Designing an antibody Fv against Vibrio ribosome recycling factor

A protein surface that mixes charges with nonpolar patches poses a chemical problem: a binder has to cover the greasy parts while replacing the water it strips from the polar ones. The site on Vibrio ribosome recycling factor was such a surface, with helices rich in lysine, arginine and glutamate beside strands bearing isoleucine and proline. All structures and binding outcomes described here were computed, and none was measured in an assay.

Target sequence: MSKNKISIPLPSLIHRIGGENAKCAKSIALQHQAELKRIRRSRNWQVTADFENLRAFSAALVEIDHETYQFIIKKIDERVEALRELHLPLSDQLSALILANPNITLNELMEKTNCTLAQARTARFEADVI

Starting Fv: VH: EVQLLESGGGLVRPGGSLRLSCAASEFISNFLALVWVRQAPGKGLEWVSAIDKDGGSTYYADSVKSRFTISRDNSKNTLYLQMNSLRAEDTAVYYCARDISPMTNGLDLWGRGTLVTVSS VL: QSVLTQPPSVSAAPGQKVAVSCSGSSSNIGDGTVSWYQQLPGTAPKLLIYDNSNRPSGIPDRFSGSKSGTSATLGITGLQTGDEADYYCGTYDYSLDTGVFGGGTRLTVL

Modelled complex:
Amino acid sequence: MSKNKISIPLPSLIHRIGGENAKCAKSIALQHQAELKRIRRSRNWQVTADFENLRAFSAALVEIDHETYQFIIKKIDERVEALRELHLPLSDQLSALILANPNITLNELMEKTNCTLAQARTARFEADVI
Amino acid sequence: EVQLLESGGGLVRPGGSLRLSCAASEFISNFLALVWVRQAPGKGLEWVSAIDKDGGSTYYADSVKSRFTISRDNSKNTLYLQMNSLRAEDTAVYYCARDISPMTNGLDLWGRGTLVTVSS
Amino acid sequence: QSVLTQPPSVSAAPGQKVAVSCSGSSSNIGDGTVSWYQQLPGTAPKLLIYDNSNRPSGIPDRFSGSKSGTSATLGITGLQTGDEADYYCGTYDYSLDTGVFGGGTRLTVL
């Protein structure tokens, strides 16, 4: 899933960091393939990017001026951490399914995760070794 | 795996009150938003109320404003819905859910629901 | 009347595909992001799609989502009898300052 974009609301961003800093953050976001923009008809802004680019954008803001951008940094980091479960690596997804249902079949693992038979077999072996 | 479990449902007369609770298996202080959604028997989903992290902002559907109060107690790891002045149309299964972010209505985790029946 | 409009029902045979539509306005689908939920009989809803097109871990790729203007679509291919359920779209409405759902679409397989 090379295009899994995540949108993070940033309520009242201008009020919190000021217009000049928001403009600067918008430019920095662009350098990390992230889009920071205002939601029409609202006081909310949003930033949109995939997981890796959001983390990179947050890290860049920390390096540039952590205190000024702490609102944006906090919102990104909280959302990325909260969404960690939704983007679990395949091996962790398979391990969780086996733990929840030790009798789960290889075909059921493949159906639920879209993994290959080889991946399902590997997960079964690794669950049994531990 | 994070789990949510509602309790406090039951039978109540019109005009009465109930308090629903939602317990989580992880600290709710880490959840960005928590939401109550209800579903009347045989009907669709209805968004009821939400509360953001640390209780800073609360939101209510017009149908429940002034009668329902959402709150969270992070020390008890529990979300609450205080329901006052109950009406027959409040009869529903009430779900607690986690929103992936405030103002998104992307509910990635749901409880099993608790039934509230408002009847004479 | 739901804020978001969905057809009450759709149906198709096993192995086929269906689309479930969700129509809203600029203050909800237009400005926001759309989520989709599956509710199997007697169970709580489950998130299928978030942020318009993203699948959580464990949701097979035969479920897809898209948004255009003020409308959204859930696509389901390779239909299975276990897909028989109610499907809801949801988003946030910035004018109402609440979450909103569609009225639901019942999918019948065969």

Binder residues carry H: or L: for the heavy or light chain, and target residues have no prefix. Numbering is sequential along each chain. Each variant was compared with the parent sequence, meaning the best design up to that point.

Per the model, L:R55Y probably lowered affinity for the target. The arginine, in CDR-L2, had made no steady contact, and the tyrosine variant could not be docked with confidence, so the contacts left the loss unexplained.

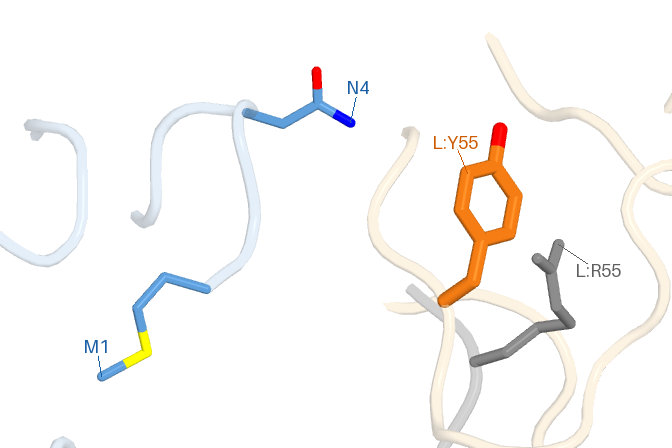
L:R55Y near Met1 and Asn4, with the old side chain gray, the new one orange and target residues blue. Throughout, dashed lines are the polar contacts of just the one model drawn; a bond that most other predictions lack is treated as absent in the text.

For the variant with H:K53R, H:P102V and L:T33V, predicted affinity held steady. H:Arg53 in CDR-H2 kept the lysine's salt bridge to Glu78, as one cation replacing another might, and the other two positions remained peripheral. L:Asp31 lost its salt bridge to Arg40, while CDR-H3 gained packing on Pro9 and Leu86.

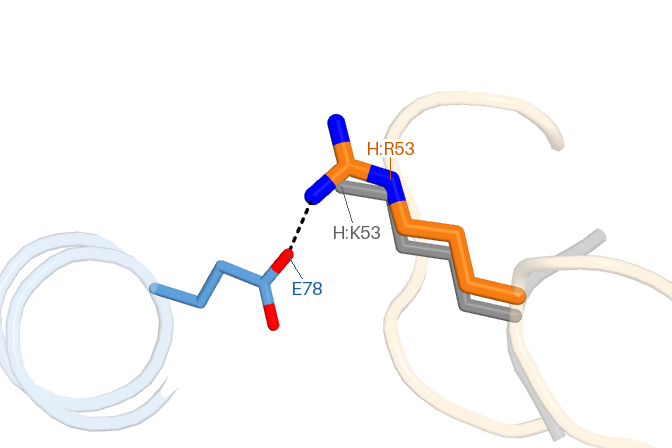
H:K53R beside Glu78.

With H:L32M installed, the Fv was predicted to be a far inferior binder. The CDR-H1 leucine had rested against Glu78, Arg79 and Ala82, and methionine gave no reliable pose. A compact, branched side chain may suit this helix face better than a long, flexible one.

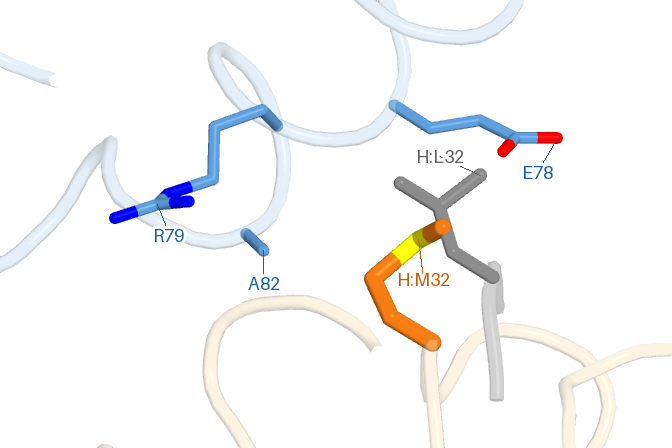
H:L32M with Glu78, Arg79 and Ala82.

Our model estimated that L:S26T, L:T33V and L:R55F together left binding about the same. L:Thr26 lost the serine's hydrogen bond to Arg41, L:Val33 still only grazed Ser7, and L:Phe55 brushed Leu86. An aromatic ring at L:55 was thus tolerable in this company. The Arg40 salt bridge again vanished without net cost.

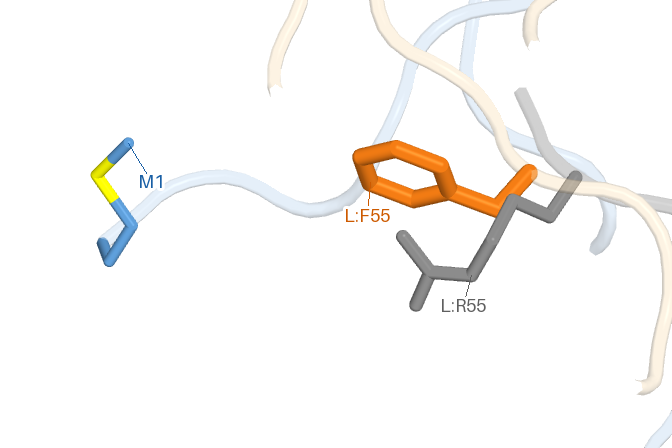
L:R55F near Met1.

Introduced into the parent sequence, L:D31G produced a large loss in predicted binding. The CDR-L1 aspartate had lain against Ile39 and Arg40, pairing with the latter, and no dependable complex emerged without it. Since that salt bridge had seemed dispensable, glycine may instead have made the loop too flexible.

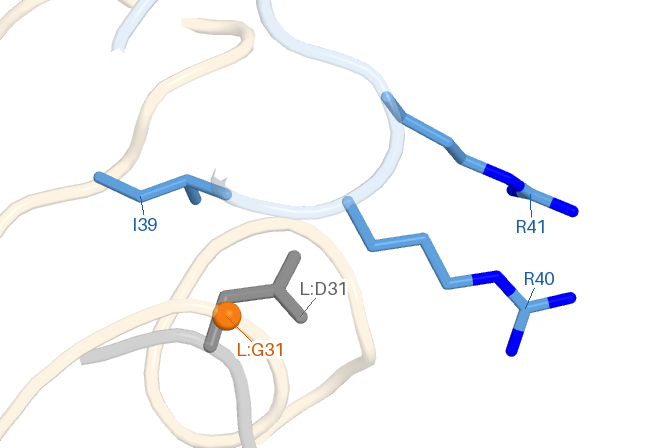
L:D31G with Ile39, Arg40 and Arg41.

Per the model, H:M103S, L:D31E and L:N54T together probably lowered affinity sharply. H:Met103 had only skimmed Asn44, whereas L:Asp31 had engaged Ile39 and Arg40, and L:Asn54 had contacted Asn4 and hydrogen-bonded to the Lys5 backbone. Glutamate preserved the charge at L:31, but the pose was uncertain and no single mutation could be blamed.

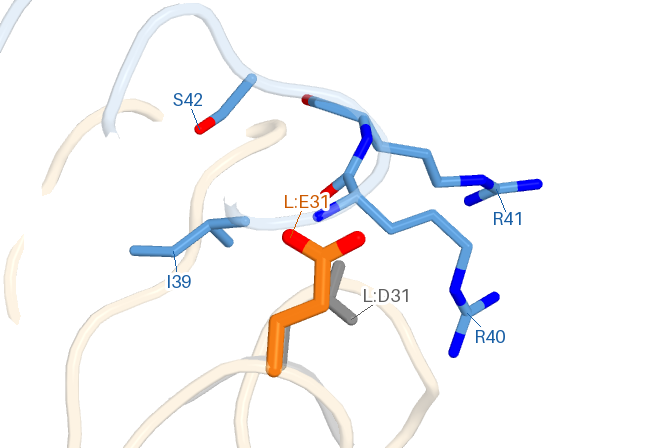
L:D31E laid onto the parent's pose, with Ile39, Arg40, Arg41 and Ser42.

For the variant with H:S57D, H:S101Q and H:P102I, predicted affinity improved greatly, and it became the parent sequence. H:Ser57 had made no steady contact, but the aspartate formed a salt bridge with Arg16. H:Gln101 kept the hydrogen bond to Arg79 and added one to the Lys75 backbone, while H:Ile102 lightly touched Pro9 and Lys75. H:Lys53 lost its bridge to Glu78. The new charge pair was a plausible source of the gain, though it was not tested alone.

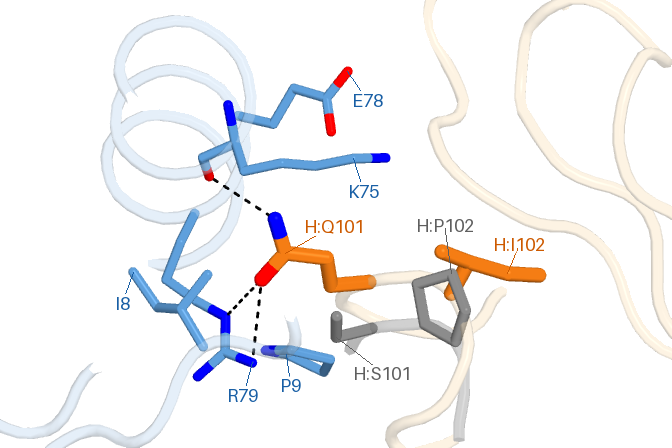
H:S101Q and H:P102I with Ile8, Pro9, Lys75, Glu78 and Arg79.

With H:D57S, H:Q101S and H:M103G installed, the Fv was expected to be a much poorer binder, and it had no trustworthy pose. These mutations removed the partner of Arg16, the amide that reached Lys75, and a methionine that by now covered Pro9, Pro11 and Asn44. Their separate costs were unknown.

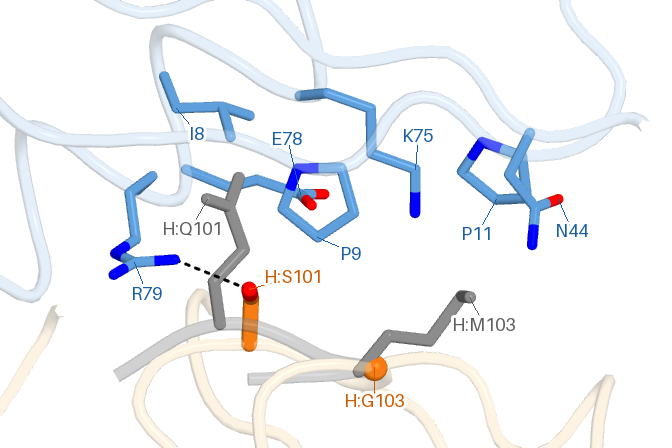
H:Q101S and H:M103G with Pro9, Pro11, Asn44, Lys75 and Arg79.

Our model estimated that H:T104P, L:T33S and L:Y94T greatly diminished binding, leaving no credible complex. H:Thr104 had hydrogen-bonded to Arg79, L:Tyr94 had covered Ile39 and Asn44, and L:Thr33 had scarcely met Ser7. Proline lacks a hydroxyl and constrains the backbone, and threonine is much smaller than tyrosine, so either could have contributed.

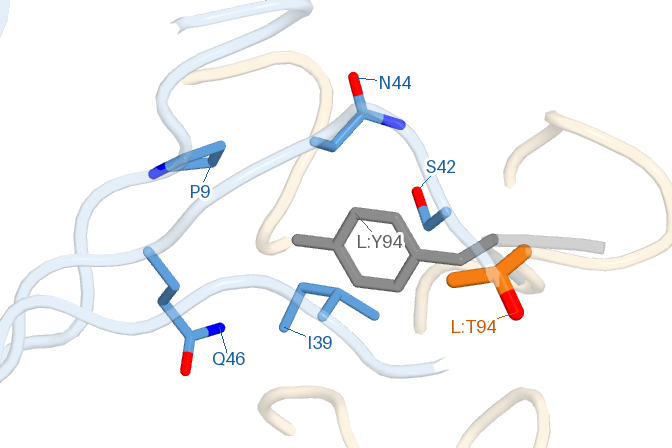
L:Y94T laid onto the parent's pose, with Ile39, Asn44 and Gln46.

Introduced into the parent sequence, L:S53K, L:R55D and L:Y94Q produced no net change in predicted binding. L:Lys53 reached Asn4, which the serine had not, and L:55 stayed at the edge of His87 despite its reversed charge. L:Gln94 kept Ile39 but lost Asn44, suggesting that the CDR-L3 ring was not essential. A new salt bridge from L:Asp31 to Lys37 may have offset the loss of one from H:Arg98 to Glu85.

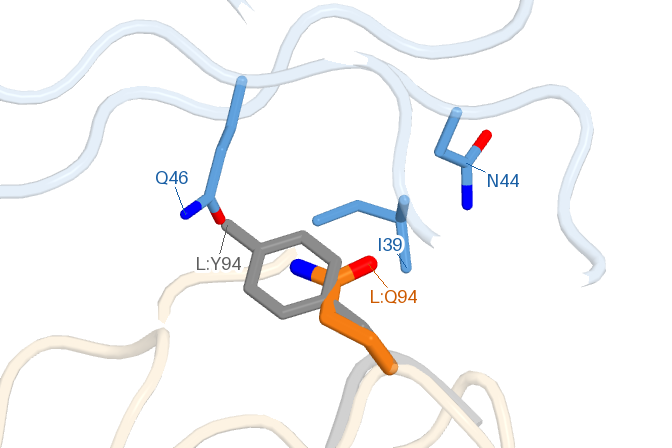
L:Y94Q with Ile39, Asn44 and Gln46, the old binder laid onto the new pose.

Per the model, H:D57S, H:T104H and H:G106S probably lowered affinity by a wide margin. H:His104 kept a hydrogen bond to Arg79, added one to the Ser7 backbone and lay against Pro9, while H:106 remained out of contact. However, the Arg16 salt bridge was gone, and H:Met103 lost Pro9. Both reversions of H:Asp57 had now accompanied large losses, which supported its importance without proving it.

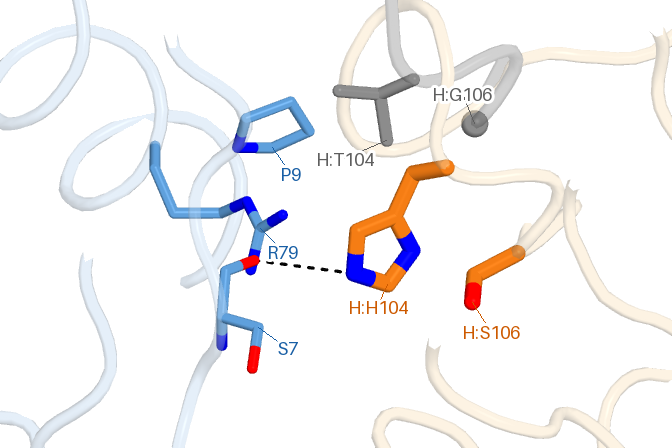
H:T104H and H:G106S with Ser7, Pro9 and Arg79.

For the H:K53S variant, computed affinity was essentially unchanged. The lysine no longer had a steady partner, and serine hydrogen-bonded to Glu78. Nearby, H:Asp52 paired with Lys75 but also approached the like charge of Glu78, so attraction and repulsion may have cancelled.

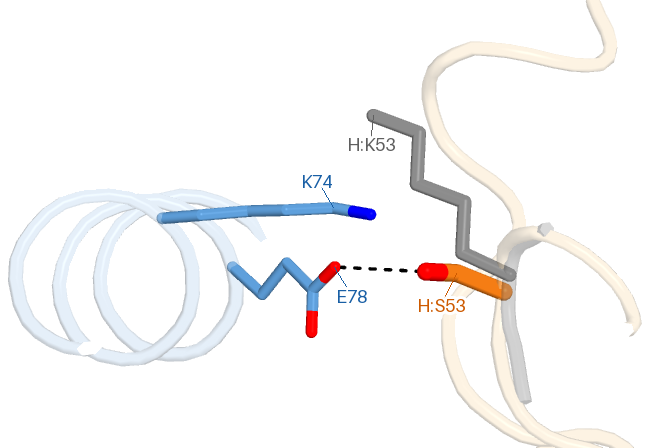
H:K53S with Lys74 and Glu78, the old binder laid onto the new pose.

With H:K53S, H:T58I and H:I100L installed, the Fv was predicted to be a superior binder, and all three were carried forward. H:Ser53 again bonded to Glu78, and H:58 made no steady contact as either residue. H:Leu100 kept the isoleucine's packing on Leu86 but lost that on Arg79. Because H:K53S alone had been neutral, the gain presumably needed at least one of the other mutations, though the contacts did not show why.

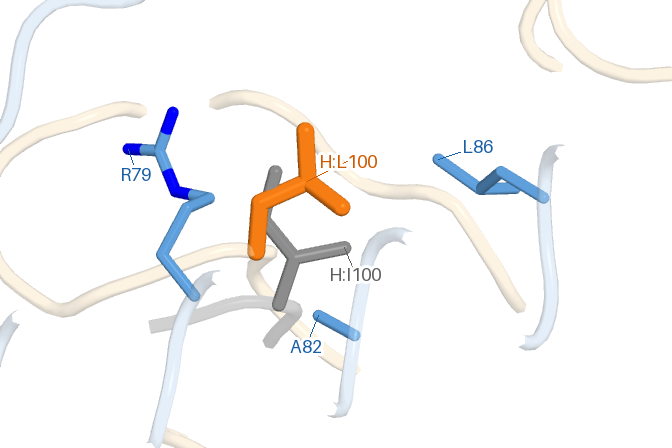
H:I100L with Arg79, Ala82 and Leu86.

Our model estimated that H:D54E, H:L100K and L:D31N severely diminished binding, and the docking became unreliable. H:Asp54 had paired with Lys74, H:Leu100 had met Leu86, and L:Asp31 had touched Ile39 and bonded through its backbone to Gln46. Lysine put a positive charge by a nonpolar patch and near Arg79, a likely penalty, although the other mutations may have shared the blame.

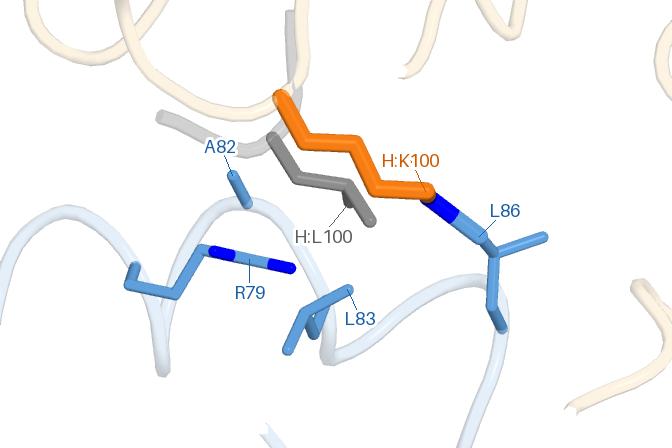
H:L100K with Arg79, Ala82, Leu83 and Leu86.

Introduced into the parent sequence, H:Q101S produced a gain in predicted binding and was kept. Serine retained the hydrogen bond to Arg79 but gave up the glutamine's packing there and its bond to Lys75. H:Leu32 settled onto Glu78 and Ala82, and H:Leu100 traded Leu86 for a backbone hydrogen bond to Arg79. The smaller residue may have let the loops seat better, which suggested that glutamine had been a passenger in the earlier large gain.

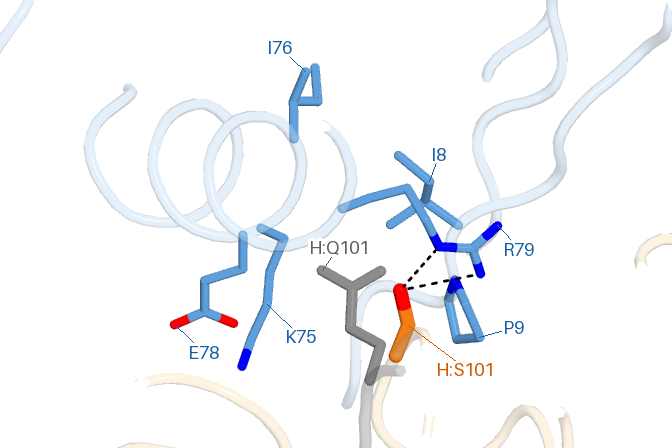
H:Q101S with Ile8, Pro9, Lys75, Glu78 and Arg79.

Per the model, H:T104Y probably weakened affinity. Threonine had only grazed Pro9 and Arg79, whereas tyrosine pressed against both, and contacts with Leu86 appeared elsewhere. The added contacts did not explain the loss. As with histidine, a ring may have been a poor fit at this point in CDR-H3.

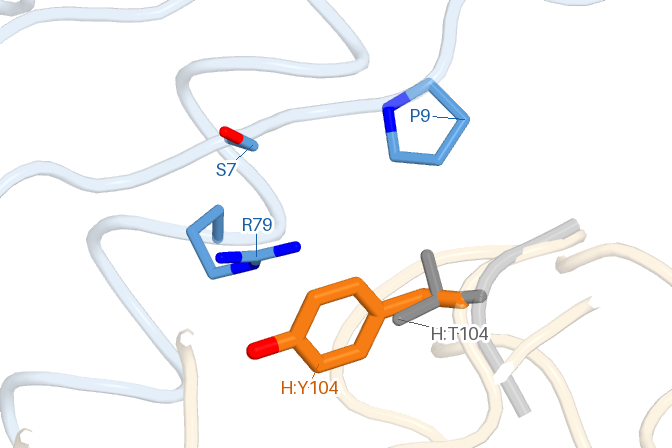
H:T104Y with Ser7, Pro9 and Arg79.

For the L:D31S variant, predicted affinity held steady, and the parent sequence was retained. Serine lost the packing on Ile39 but kept the backbone hydrogen bond to Gln46. Charge was apparently unnecessary here in this parent, consistent with the idea that glycine had disturbed the loop's shape.

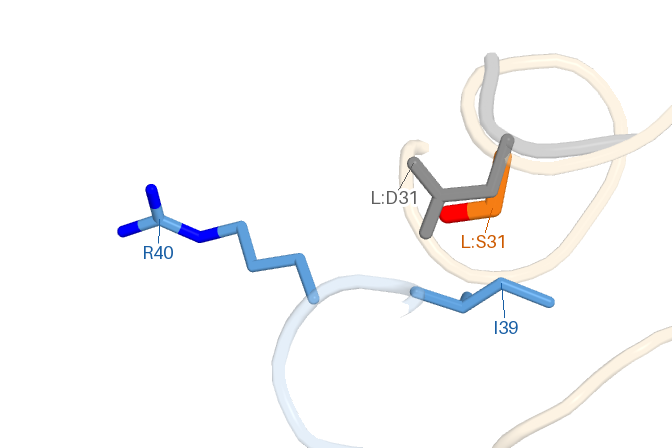
L:D31S with Ile39 and Arg40.

The best design overall carried H:K53S, H:S57D, H:T58I, H:I100L and H:P102I, with H:101 restored to serine. It was predicted to bind far better than the starting Fv, through a confidently modelled interface.

Final Fv: VH: EVQLLESGGGLVRPGGSLRLSCAASEFISNFLALVWVRQAPGKGLEWVSAIDSDGGDIYYADSVKSRFTISRDNSKNTLYLQMNSLRAEDTAVYYCARDLSIMTNGLDLWGRGTLVTVSS VL: QSVLTQPPSVSAAPGQKVAVSCSGSSSNIGDGTVSWYQQLPGTAPKLLIYDNSNRPSGIPDRFSGSKSGTSATLGITGLQTGDEADYYCGTYDYSLDTGVFGGGTRLTVL

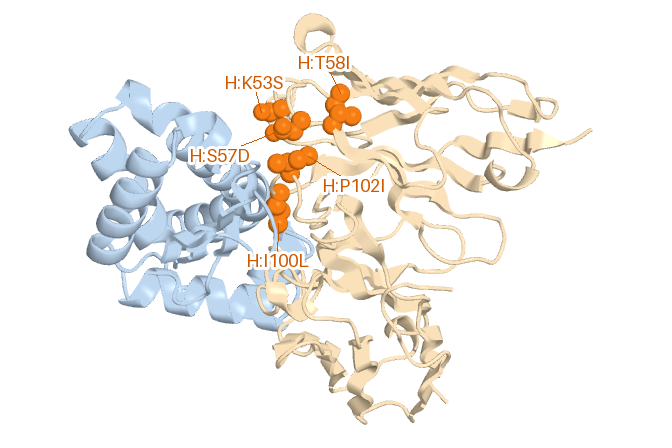
The final complex, with the target pale blue, the binder pale orange and side chains that differ from the start as orange spheres.

The predictions favored an acidic CDR-H2 facing the target's basic residues, above all H:Asp57 opposite Arg16, with H:Asp54 and H:Asp52 meeting Lys74 and Lys75. Arg79 was the hub, contacted by the small hydroxyl of H:Ser101, the backbone of H:Leu100 and the carboxylate of L:Asp51. Branched nonpolar residues suited the adjoining helix face, at H:100 and at H:32 over Glu78 and Ala82. H:Ile102 and H:Met103 covered the proline patch, while L:Tyr50 met Leu83, Leu86 and His87, although neither it nor L:Asp51 was ever varied. At L:31, a short polar residue sufficed.

The predictions argued against methionine at H:32, glycine at L:31, and tyrosine at H:104 or L:55. Less firmly, since these came with other mutations, they disfavored removing the acid at H:57, shrinking H:Met103 and placing lysine at H:100. On this target, the model tended to favor matched charges and side chains of fitting size over simply adding contacts.